User: Which surface of the endoribonuclease YbeY, from the Parcubacteria group, does this nanobody cover?

Target: MTPAYVSFFRRRFPAGLRAQLPRMIQVIPVSSARSQVLNRVYRGRSKATNVLSFRYGKEYGEIIICPEVIRRETHNAGLDARFQTARMVLHGMIHLSGLHHEESQGADGRTLRLEARLLDAARHSQRPRHTRIATPTRA

Starting nanobody: QLQLVESGGGLVQAGGSMRLSCAASGFISNLPFGWHRQAPGKQRELVAKITILGASTDDSVKGRFTISRDNTKNTVYLQMNSLKVEDTAVYYCAAAYFSGDDSRSYWGQGTQVTVSS

Computed backbone of the complex, before any changes:
């Protein structure tokens, strides 16, 4: 489910931003405990509280999500968990494309329109097909 | 700002071993790091990475290459064993970019590894 969003969103990125994406992107689910460690270590620069992404040149990028946090947030807010997962993946991909105006509080209107458009497309598509998921090295 | 210098490359016979070093000019504790390589006429590829969650390697070098770090020396290493001619490439270390305010990775200049048959 989650990796299907990478393919779905990549196809729909504007060409300029799509060209900036890493060739391979993996979505890595982590436990709440591991998410806390990552947030503590790297958070000093994070613009989103629950999404971290790491870029390894043009070759590879990874988007770290925490399913436990997603479930808690959707329960508290009455939101669809699938939609919130898609939002986290999209947010991570925007960061990996180099678009970095979210911290400025005056986020570029183009960025906001892009996010809204791609999330809306994801709602209408409703069920992304299964795609490859990164195999956890610790499994 | 952060400067990386690779060393340890050179000529080695197939089946041999070599360790590359990536010395950093500053604090590297917990930074994500990767070792990349580019063979002539090929795309650059990530062959190993390390975060605080652990290390992993590309399938093409699985079981032969190991990435590690020594925070007291601000150095990241790539241990390469059972080298093959196909491992001939320029090797680069780079600090991984994370979702912060800067989209650039910090890169070294590269070190040549040549594996002869």
């Amino acid at each position: 489910m989650t990796p299907a969003y990478v393919s779905f969103f990549r196809r729909r990125f504007p060409a300029g931003l799509r060209a900036q994406l890493p060739r391979m992107i993996q979505v890595i689910p982590v436990s709440s405990a591991r998410s806390q460690v990552l947030n503590r270590v790297y958070r000093g620069r994070s613009k989103a509280t629950n999404v971290l992404s790491f870029r390894y040149g043009k070759e590879y990028g990874e988007i770290i999500i925490c399913p436990e946090v997603i479930r808690r947030e959707t329960h508290n807010a009455g939101l669809d968990a699938r939609f919130q997962t898609a939002r986290m993946v999209l947010h991570g991909m925007i960061h990996l494309s180099g678009l970095h105006h979210e911290e400025s509080q005056g986020a570029d209107g183009r960025t906001l329109r892009l996010e809204a458009r791609l999330l809306d497309a994801a709602r209408h598509s409703q069920r992304p097909r299964h795609t490859r998921i990164a195999t956890p090295t610790r499994a | 700002q952060l400067q990386l210098v690779e060393s340890g490359g050179g000529l080695v016979q197939a089946g041999g071993s070599m360790r590359l070093s990536c010395a950093a000019s500053g604090f590297i504790s917990n930074l994500p790091f990767g070792w990349h390589r580019q063979a002539p006429g090929k795309q650059r590829e990530l062959v190993a990475k390390i975060t605080i969650l652990g290390a992993s390697t590309d399938d093409s070098v699985k079981g032969r290459f190991t990435i590690s770090r020594d925070n007291t020396k601000n150095t990241v290493y790539l241990q390469m064993n059972s080298l093959k001619v196909e491992d001939t490439a320029v090797y680069y270390c780079a600090a991984a970019y994370f979702s912060g305010d800067d989209s650039r990775s910090y890169w070294g200049q590269g070190t040549q590894v040549t594996v002869s048959s």

Expert: It covers a target helix carrying Arg34, Leu38 and Tyr42, and strands carrying Phe54, Arg55, Tyr56, Glu59 and Glu62. Both its CDR loops and its framework take part. All structures and binding outcomes here are computed predictions, with no assay behind them. Numbering runs sequentially along each chain, without an antibody scheme, and the best design so far is called the reference.

User: How does the first round, A96K+F98N in CDR3, fare?

Expert: It comes out behind the starting design in the prediction. Binder Ala96 rests against target Arg55, and binder Phe98 against target Phe54. The lysine instead forms a backbone hydrogen bond with Arg55, while the asparagine bonds to target Ser53 and His95. The pose shifts too, and neither substitution can be blamed alone.

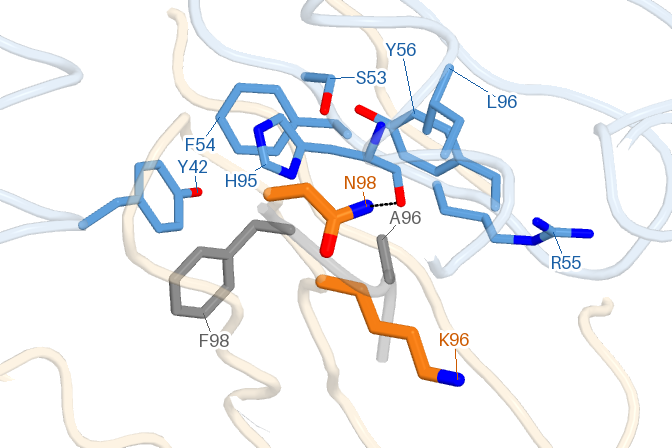
A96K+F98N near target Ser53, Phe54, Arg55 and His95, with old side chains gray, new ones orange and target residues blue. Here and below, any dashes link polar atoms that lie close in one sampled model; the text goes by what most predictions agree on, which may be fewer bonds.

User: What about P32I in CDR1?

Expert: It outperforms the start in silico and becomes the reference. Like proline, isoleucine nestles against target Tyr42, Phe54 and Tyr56, and it may fill this aromatic patch better. As the pose shifts, binder Asn30 loses its hold on the helix, while binder Phe98 gains target Tyr42 and Arg43.

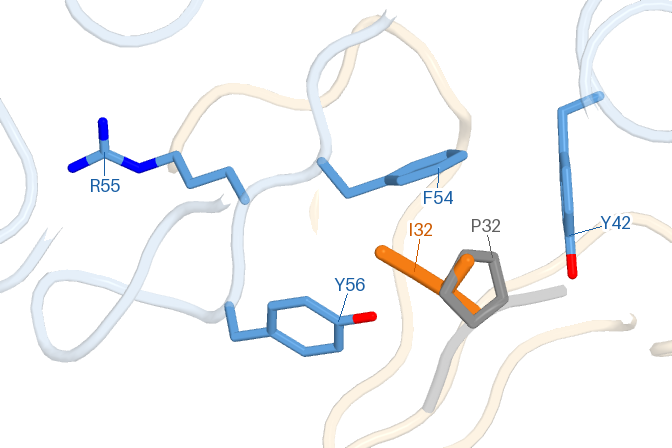
P32I beside target Tyr42, Phe54 and Tyr56.

User: And S103L in CDR3?

Expert: This comes out ahead in the prediction and is carried forward. Serine has no stable partner, whereas leucine reaches target Phe54 and Arg55, probably burying more nonpolar surface. Binder Asp101 also gains a salt bridge with target Arg45.

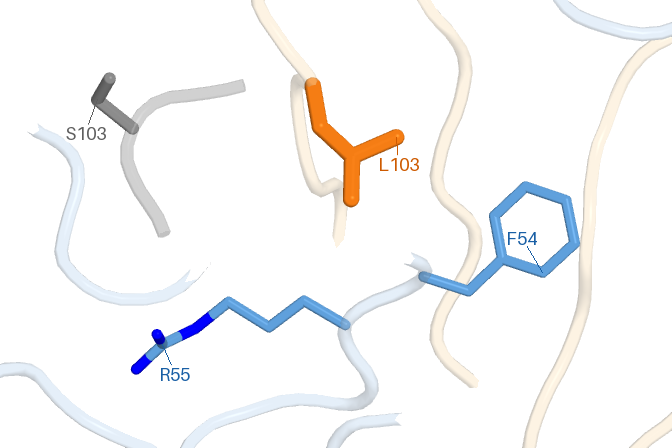
S103L by target Phe54 and Arg55, with the old binder laid onto the new pose.

User: What does F98Y do in that loop?

Expert: It ties in the prediction, so phenylalanine stays. Either ring lies against target Tyr42, Arg43, Leu52 and Phe54. Tyrosine adds hydrogen bonds to target Ser53, but these may only repay the cost of taking its hydroxyl out of water.

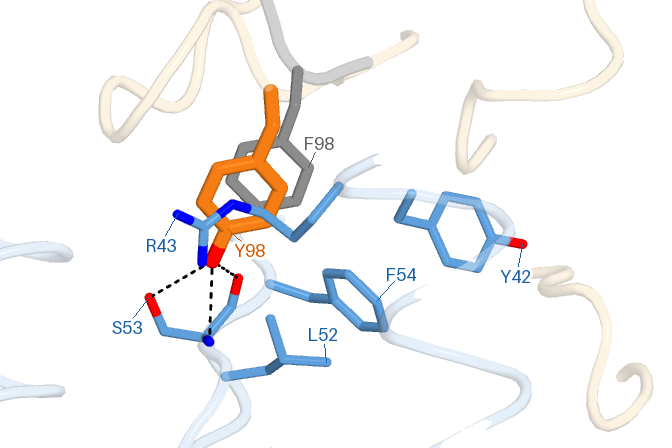
F98Y among target Tyr42, Arg43, Leu52, Ser53 and Phe54.

User: How about G34V in CDR1?

Expert: It underperforms heavily in silico. Binder Gly34 only grazes target Tyr56, and with valine the nanobody cannot be placed reliably. Perhaps there is no room for a branched side chain, or the backbone needs glycine's flexibility.

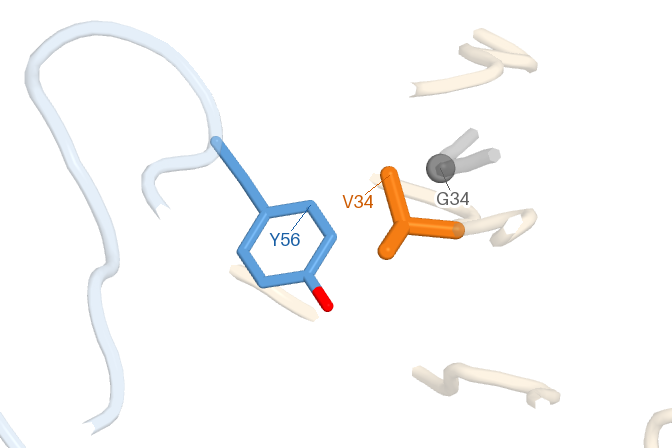
G34V next to target Tyr56.

User: What happens with D102E in CDR3?

Expert: The prediction is essentially unchanged, and the reference stands. Aspartate just brushes target His100, while the longer glutamate settles against it. The backbone of binder Gly100 also gains a hydrogen bond to target Arg43, but these additions bring no net benefit.

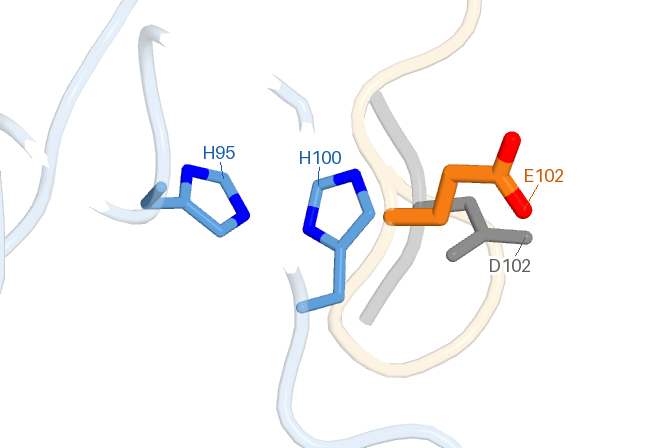
D102E near target His95 and His100.

User: And I52F in CDR2?

Expert: That comes out far behind in the prediction. Binder Ile52 fits against target Val37, Val41 and Tyr42, with a backbone hydrogen bond to the tyrosine. Phenylalanine yields no dependable pose, suggesting that its ring is too bulky for this helix face.

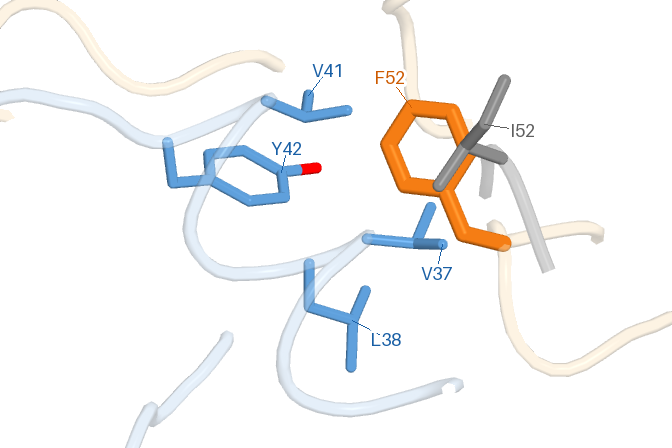
I52F by target Val37, Leu38, Val41 and Tyr42.

User: What about L53K, next door?

Expert: It underperforms in silico by a wide margin. Leucine leans on target Arg34 and Leu38, while the lysine variant has no convincing placement. Putting a positive charge beside the arginine, in place of a hydrophobic contact, is a plausible cause.

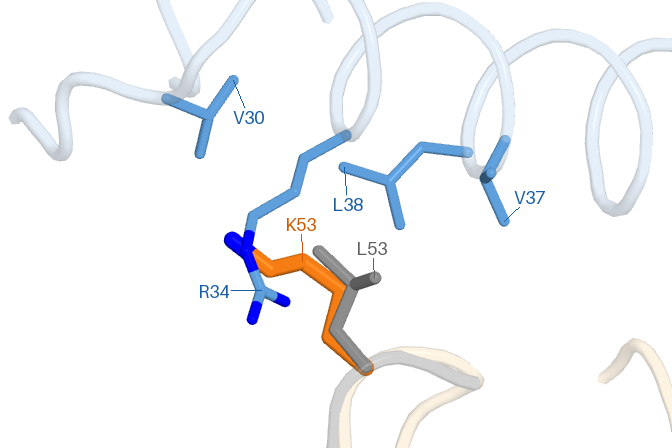
L53K near target Arg34, Val37 and Leu38, with the variant laid onto the earlier design's pose.

User: How does F33P in CDR1 fare?

Expert: The prediction puts it far behind. Either residue only skims target Tyr56, so direct contact explains little. Elsewhere some contacts form, but binder Thr51 loses target Phe54 and binder Trp107 loses target Gly57. Proline may distort the backbone or remove support from the nanobody's fold.

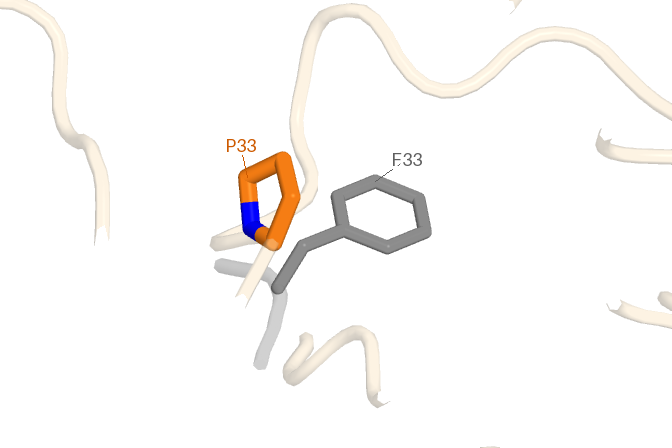
F33P, with no target residue close enough to be drawn.

User: What comes of I32L+L53K, spanning CDR1 and CDR2?

Expert: The pair underperforms severely in silico. In the reference, binder Ile32 meets the target's aromatic patch and binder Leu53 meets its helix, but the variant gives no trustworthy pose. L53K alone does likewise, so this round says little about leucine at position 32.

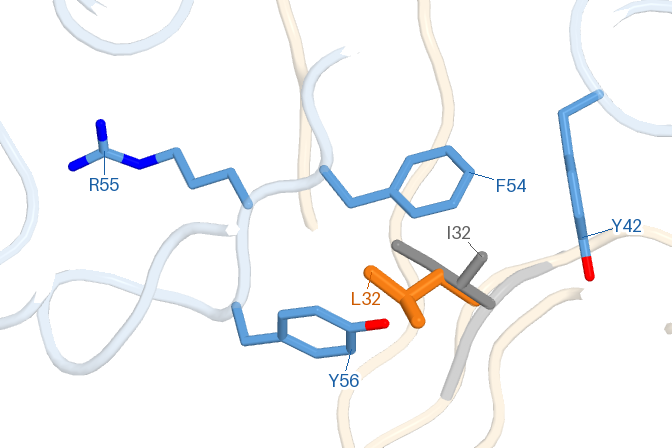
I32L near target Tyr42, Phe54 and Tyr56, with the variant laid onto the earlier design's pose.

User: And D102I+S105E in CDR3?

Expert: Together they come out ahead in the prediction, and both join the reference. Isoleucine lies against target His100 and Glu103, where aspartate hardly reaches the histidine. Binder Ser105 has no steady partner, but glutamate forms a salt bridge with target Arg55 and a hydrogen bond to the backbone of target Gly57. Binder Gly100 also bonds to target Arg43. Added packing and charge pairing may both help, though this round cannot separate them.

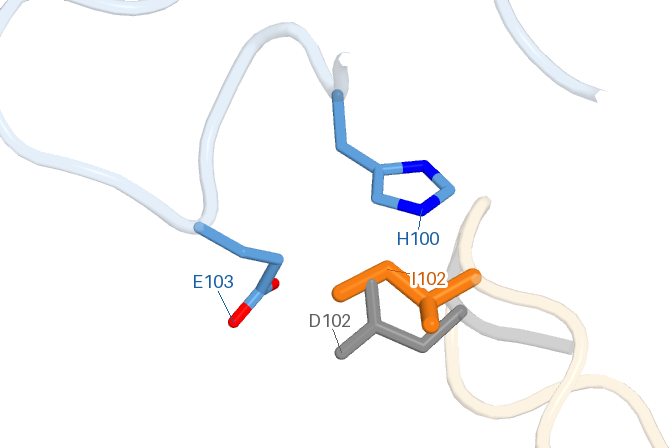
D102I beside target His100 and Glu103.

User: What does F98Y do on this reference?

Expert: It draws level in silico and is not kept. Tyrosine again hydrogen-bonds to target Ser53, and it retains target Arg43 and Phe54 while trading Tyr42 for Leu52. Either aromatic ring seems to serve.

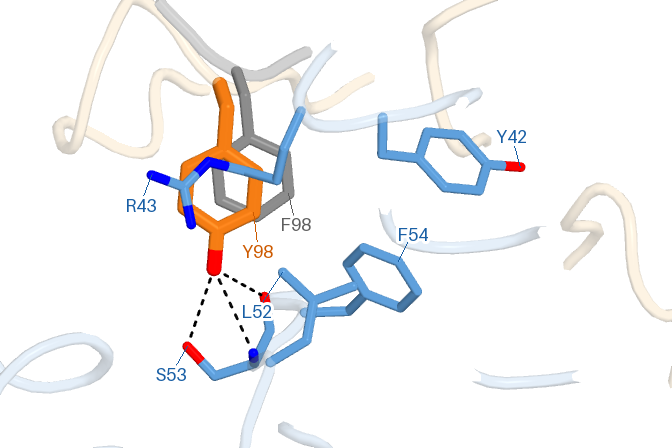
F98Y with target Tyr42, Arg43, Leu52, Ser53 and Phe54.

User: How about L53E in CDR2?

Expert: It comes out behind in the prediction. Glutamate keeps contact with target Leu38 and replaces leucine's packing against target Arg34 with a salt bridge, while binder Gly100 loses its hydrogen bond. A negative charge appears better tolerated than a positive one, yet nonpolar packing seems to suit this spot more than either.

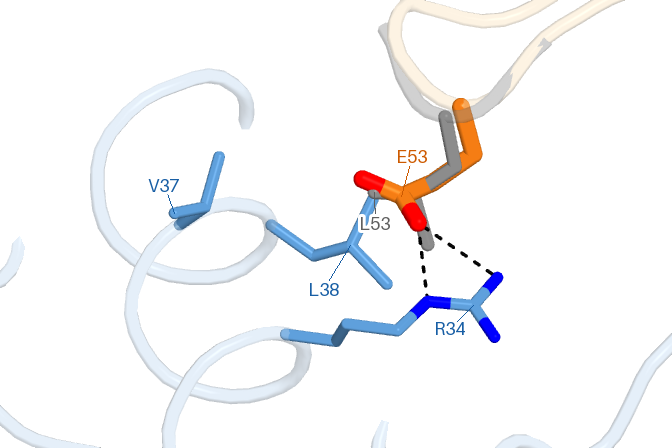
L53E by target Arg34, Val37 and Leu38.

User: What happens with N30I in CDR1?

Expert: It underperforms the reference in silico. Asparagine and isoleucine both make only glancing contact with target Val41 and Tyr42, so the contacts do not explain the drop.

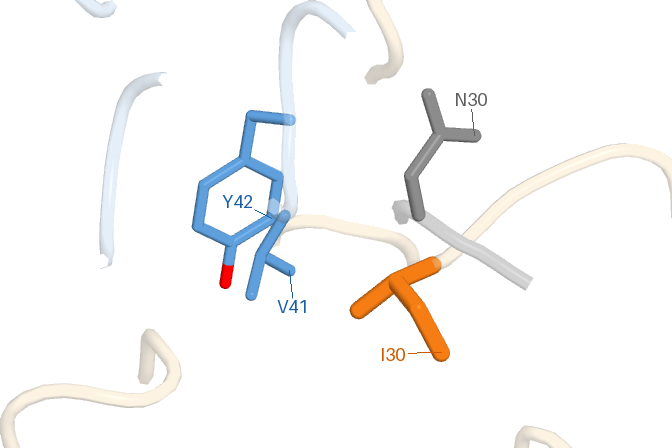
N30I near target Val41 and Tyr42.

User: And T51H+L103Q, in CDR2 and CDR3?

Expert: The prediction has them about even with the reference, which stays. Histidine keeps threonine's contacts with target Tyr42 and Phe54 and adds Leu38. Glutamine gives up leucine's contact with Phe54 but bonds to the backbone of target Arg55, while binder Glu105 loses its salt bridge. Gains and losses may cancel.

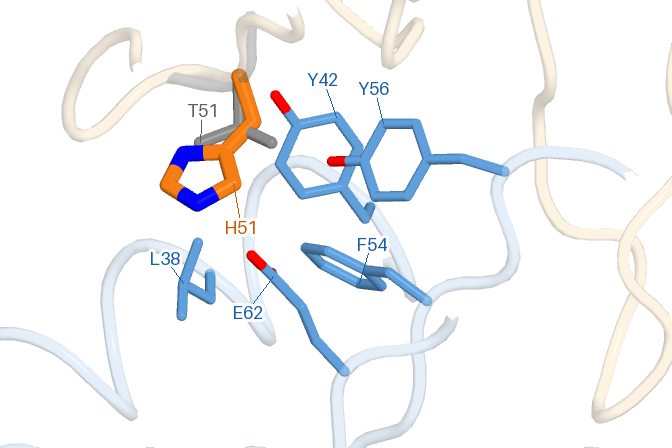
T51H among target Leu38, Tyr42 and Phe54.

User: What about I102L in CDR3?

Expert: It makes no real difference in silico, so isoleucine remains. Leucine touches target His101 instead of His100 and Glu103, which suggests that the exact shape matters little here.

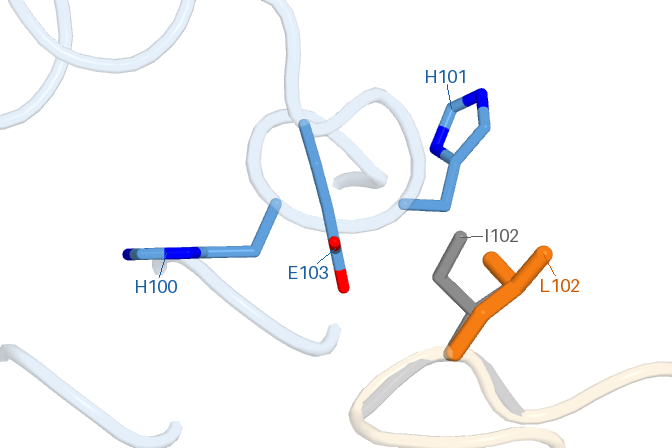
I102L near target His100, His101 and Glu103.

User: How does F33Y+L53E, in CDR1 and CDR2, fare?

Expert: This pair comes out behind in the prediction. Tyrosine, like phenylalanine, scarcely meets target Tyr56, and glutamate again swaps packing for a salt bridge with target Arg34. Binder Asn30 and Ile52 gain helix contacts, while binder Thr51 loses target Tyr42 and binder Gly100 loses target Arg43. L53E also trails alone, so the tyrosine need not be responsible.

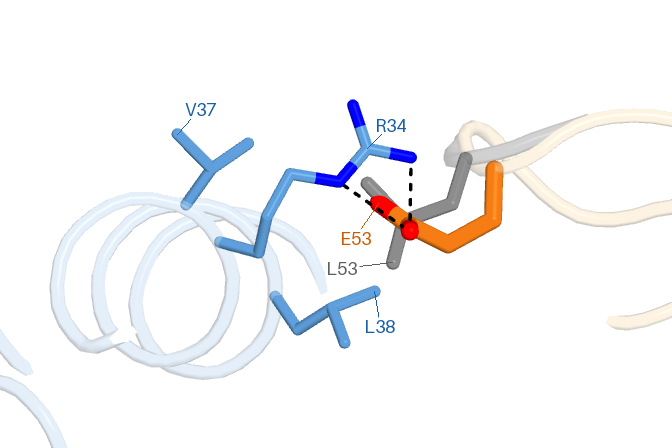
L53E beside target Arg34, Val37 and Leu38.

User: Which design is best overall?

Expert: The one carrying P32I+S103L+D102I+S105E, which comes out far ahead of the start in the prediction and has a confidently modelled interface.

Its sequence: QLQLVESGGGLVQAGGSMRLSCAASGFISNLIFGWHRQAPGKQRELVAKITILGASTDDSVKGRFTISRDNTKNTVYLQMNSLKVEDTAVYYCAAAYFSGDILREYWGQGTQVTVSS

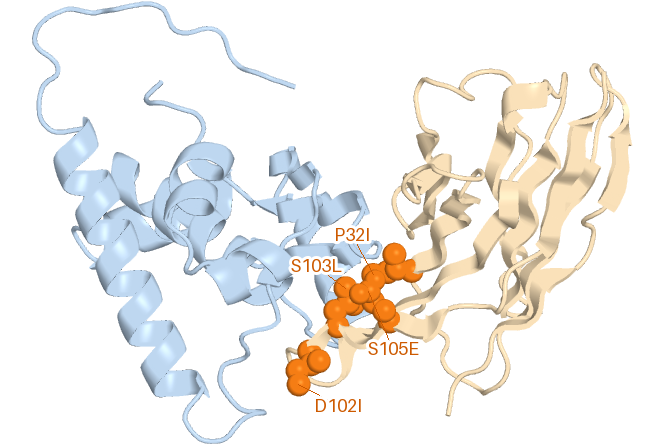
The whole final complex, with the target pale blue, the binder pale orange and side chains that differ from the start as orange spheres.

User: What does this target want from a binder?

Expert: The predictions favor hydrophobic side chains around target Tyr42, Phe54 and Tyr56: binder Ile32, Leu103 and an aromatic ring at 98. Along the target helix, they favor the aliphatic binder residues Ile52 and Leu53. Framework Leu46 also covers target Tyr56 and Tyr60.

Around this core, the modelled charges are complementary. Binder Arg44, Lys49, Asp101 and Glu105 pair with target Glu59, Glu62, Arg43 and Arg55, respectively. Binder Glu105 is favored in combination with isoleucine or leucine at 102.

On the binder, the predictions argue against valine at 34, proline at 33, phenylalanine at 52, isoleucine at 30, either charge at 53, and the A96K+F98N pair. An extra hydrogen bond or salt bridge does not by itself promise stronger predicted binding, especially when it replaces nonpolar packing.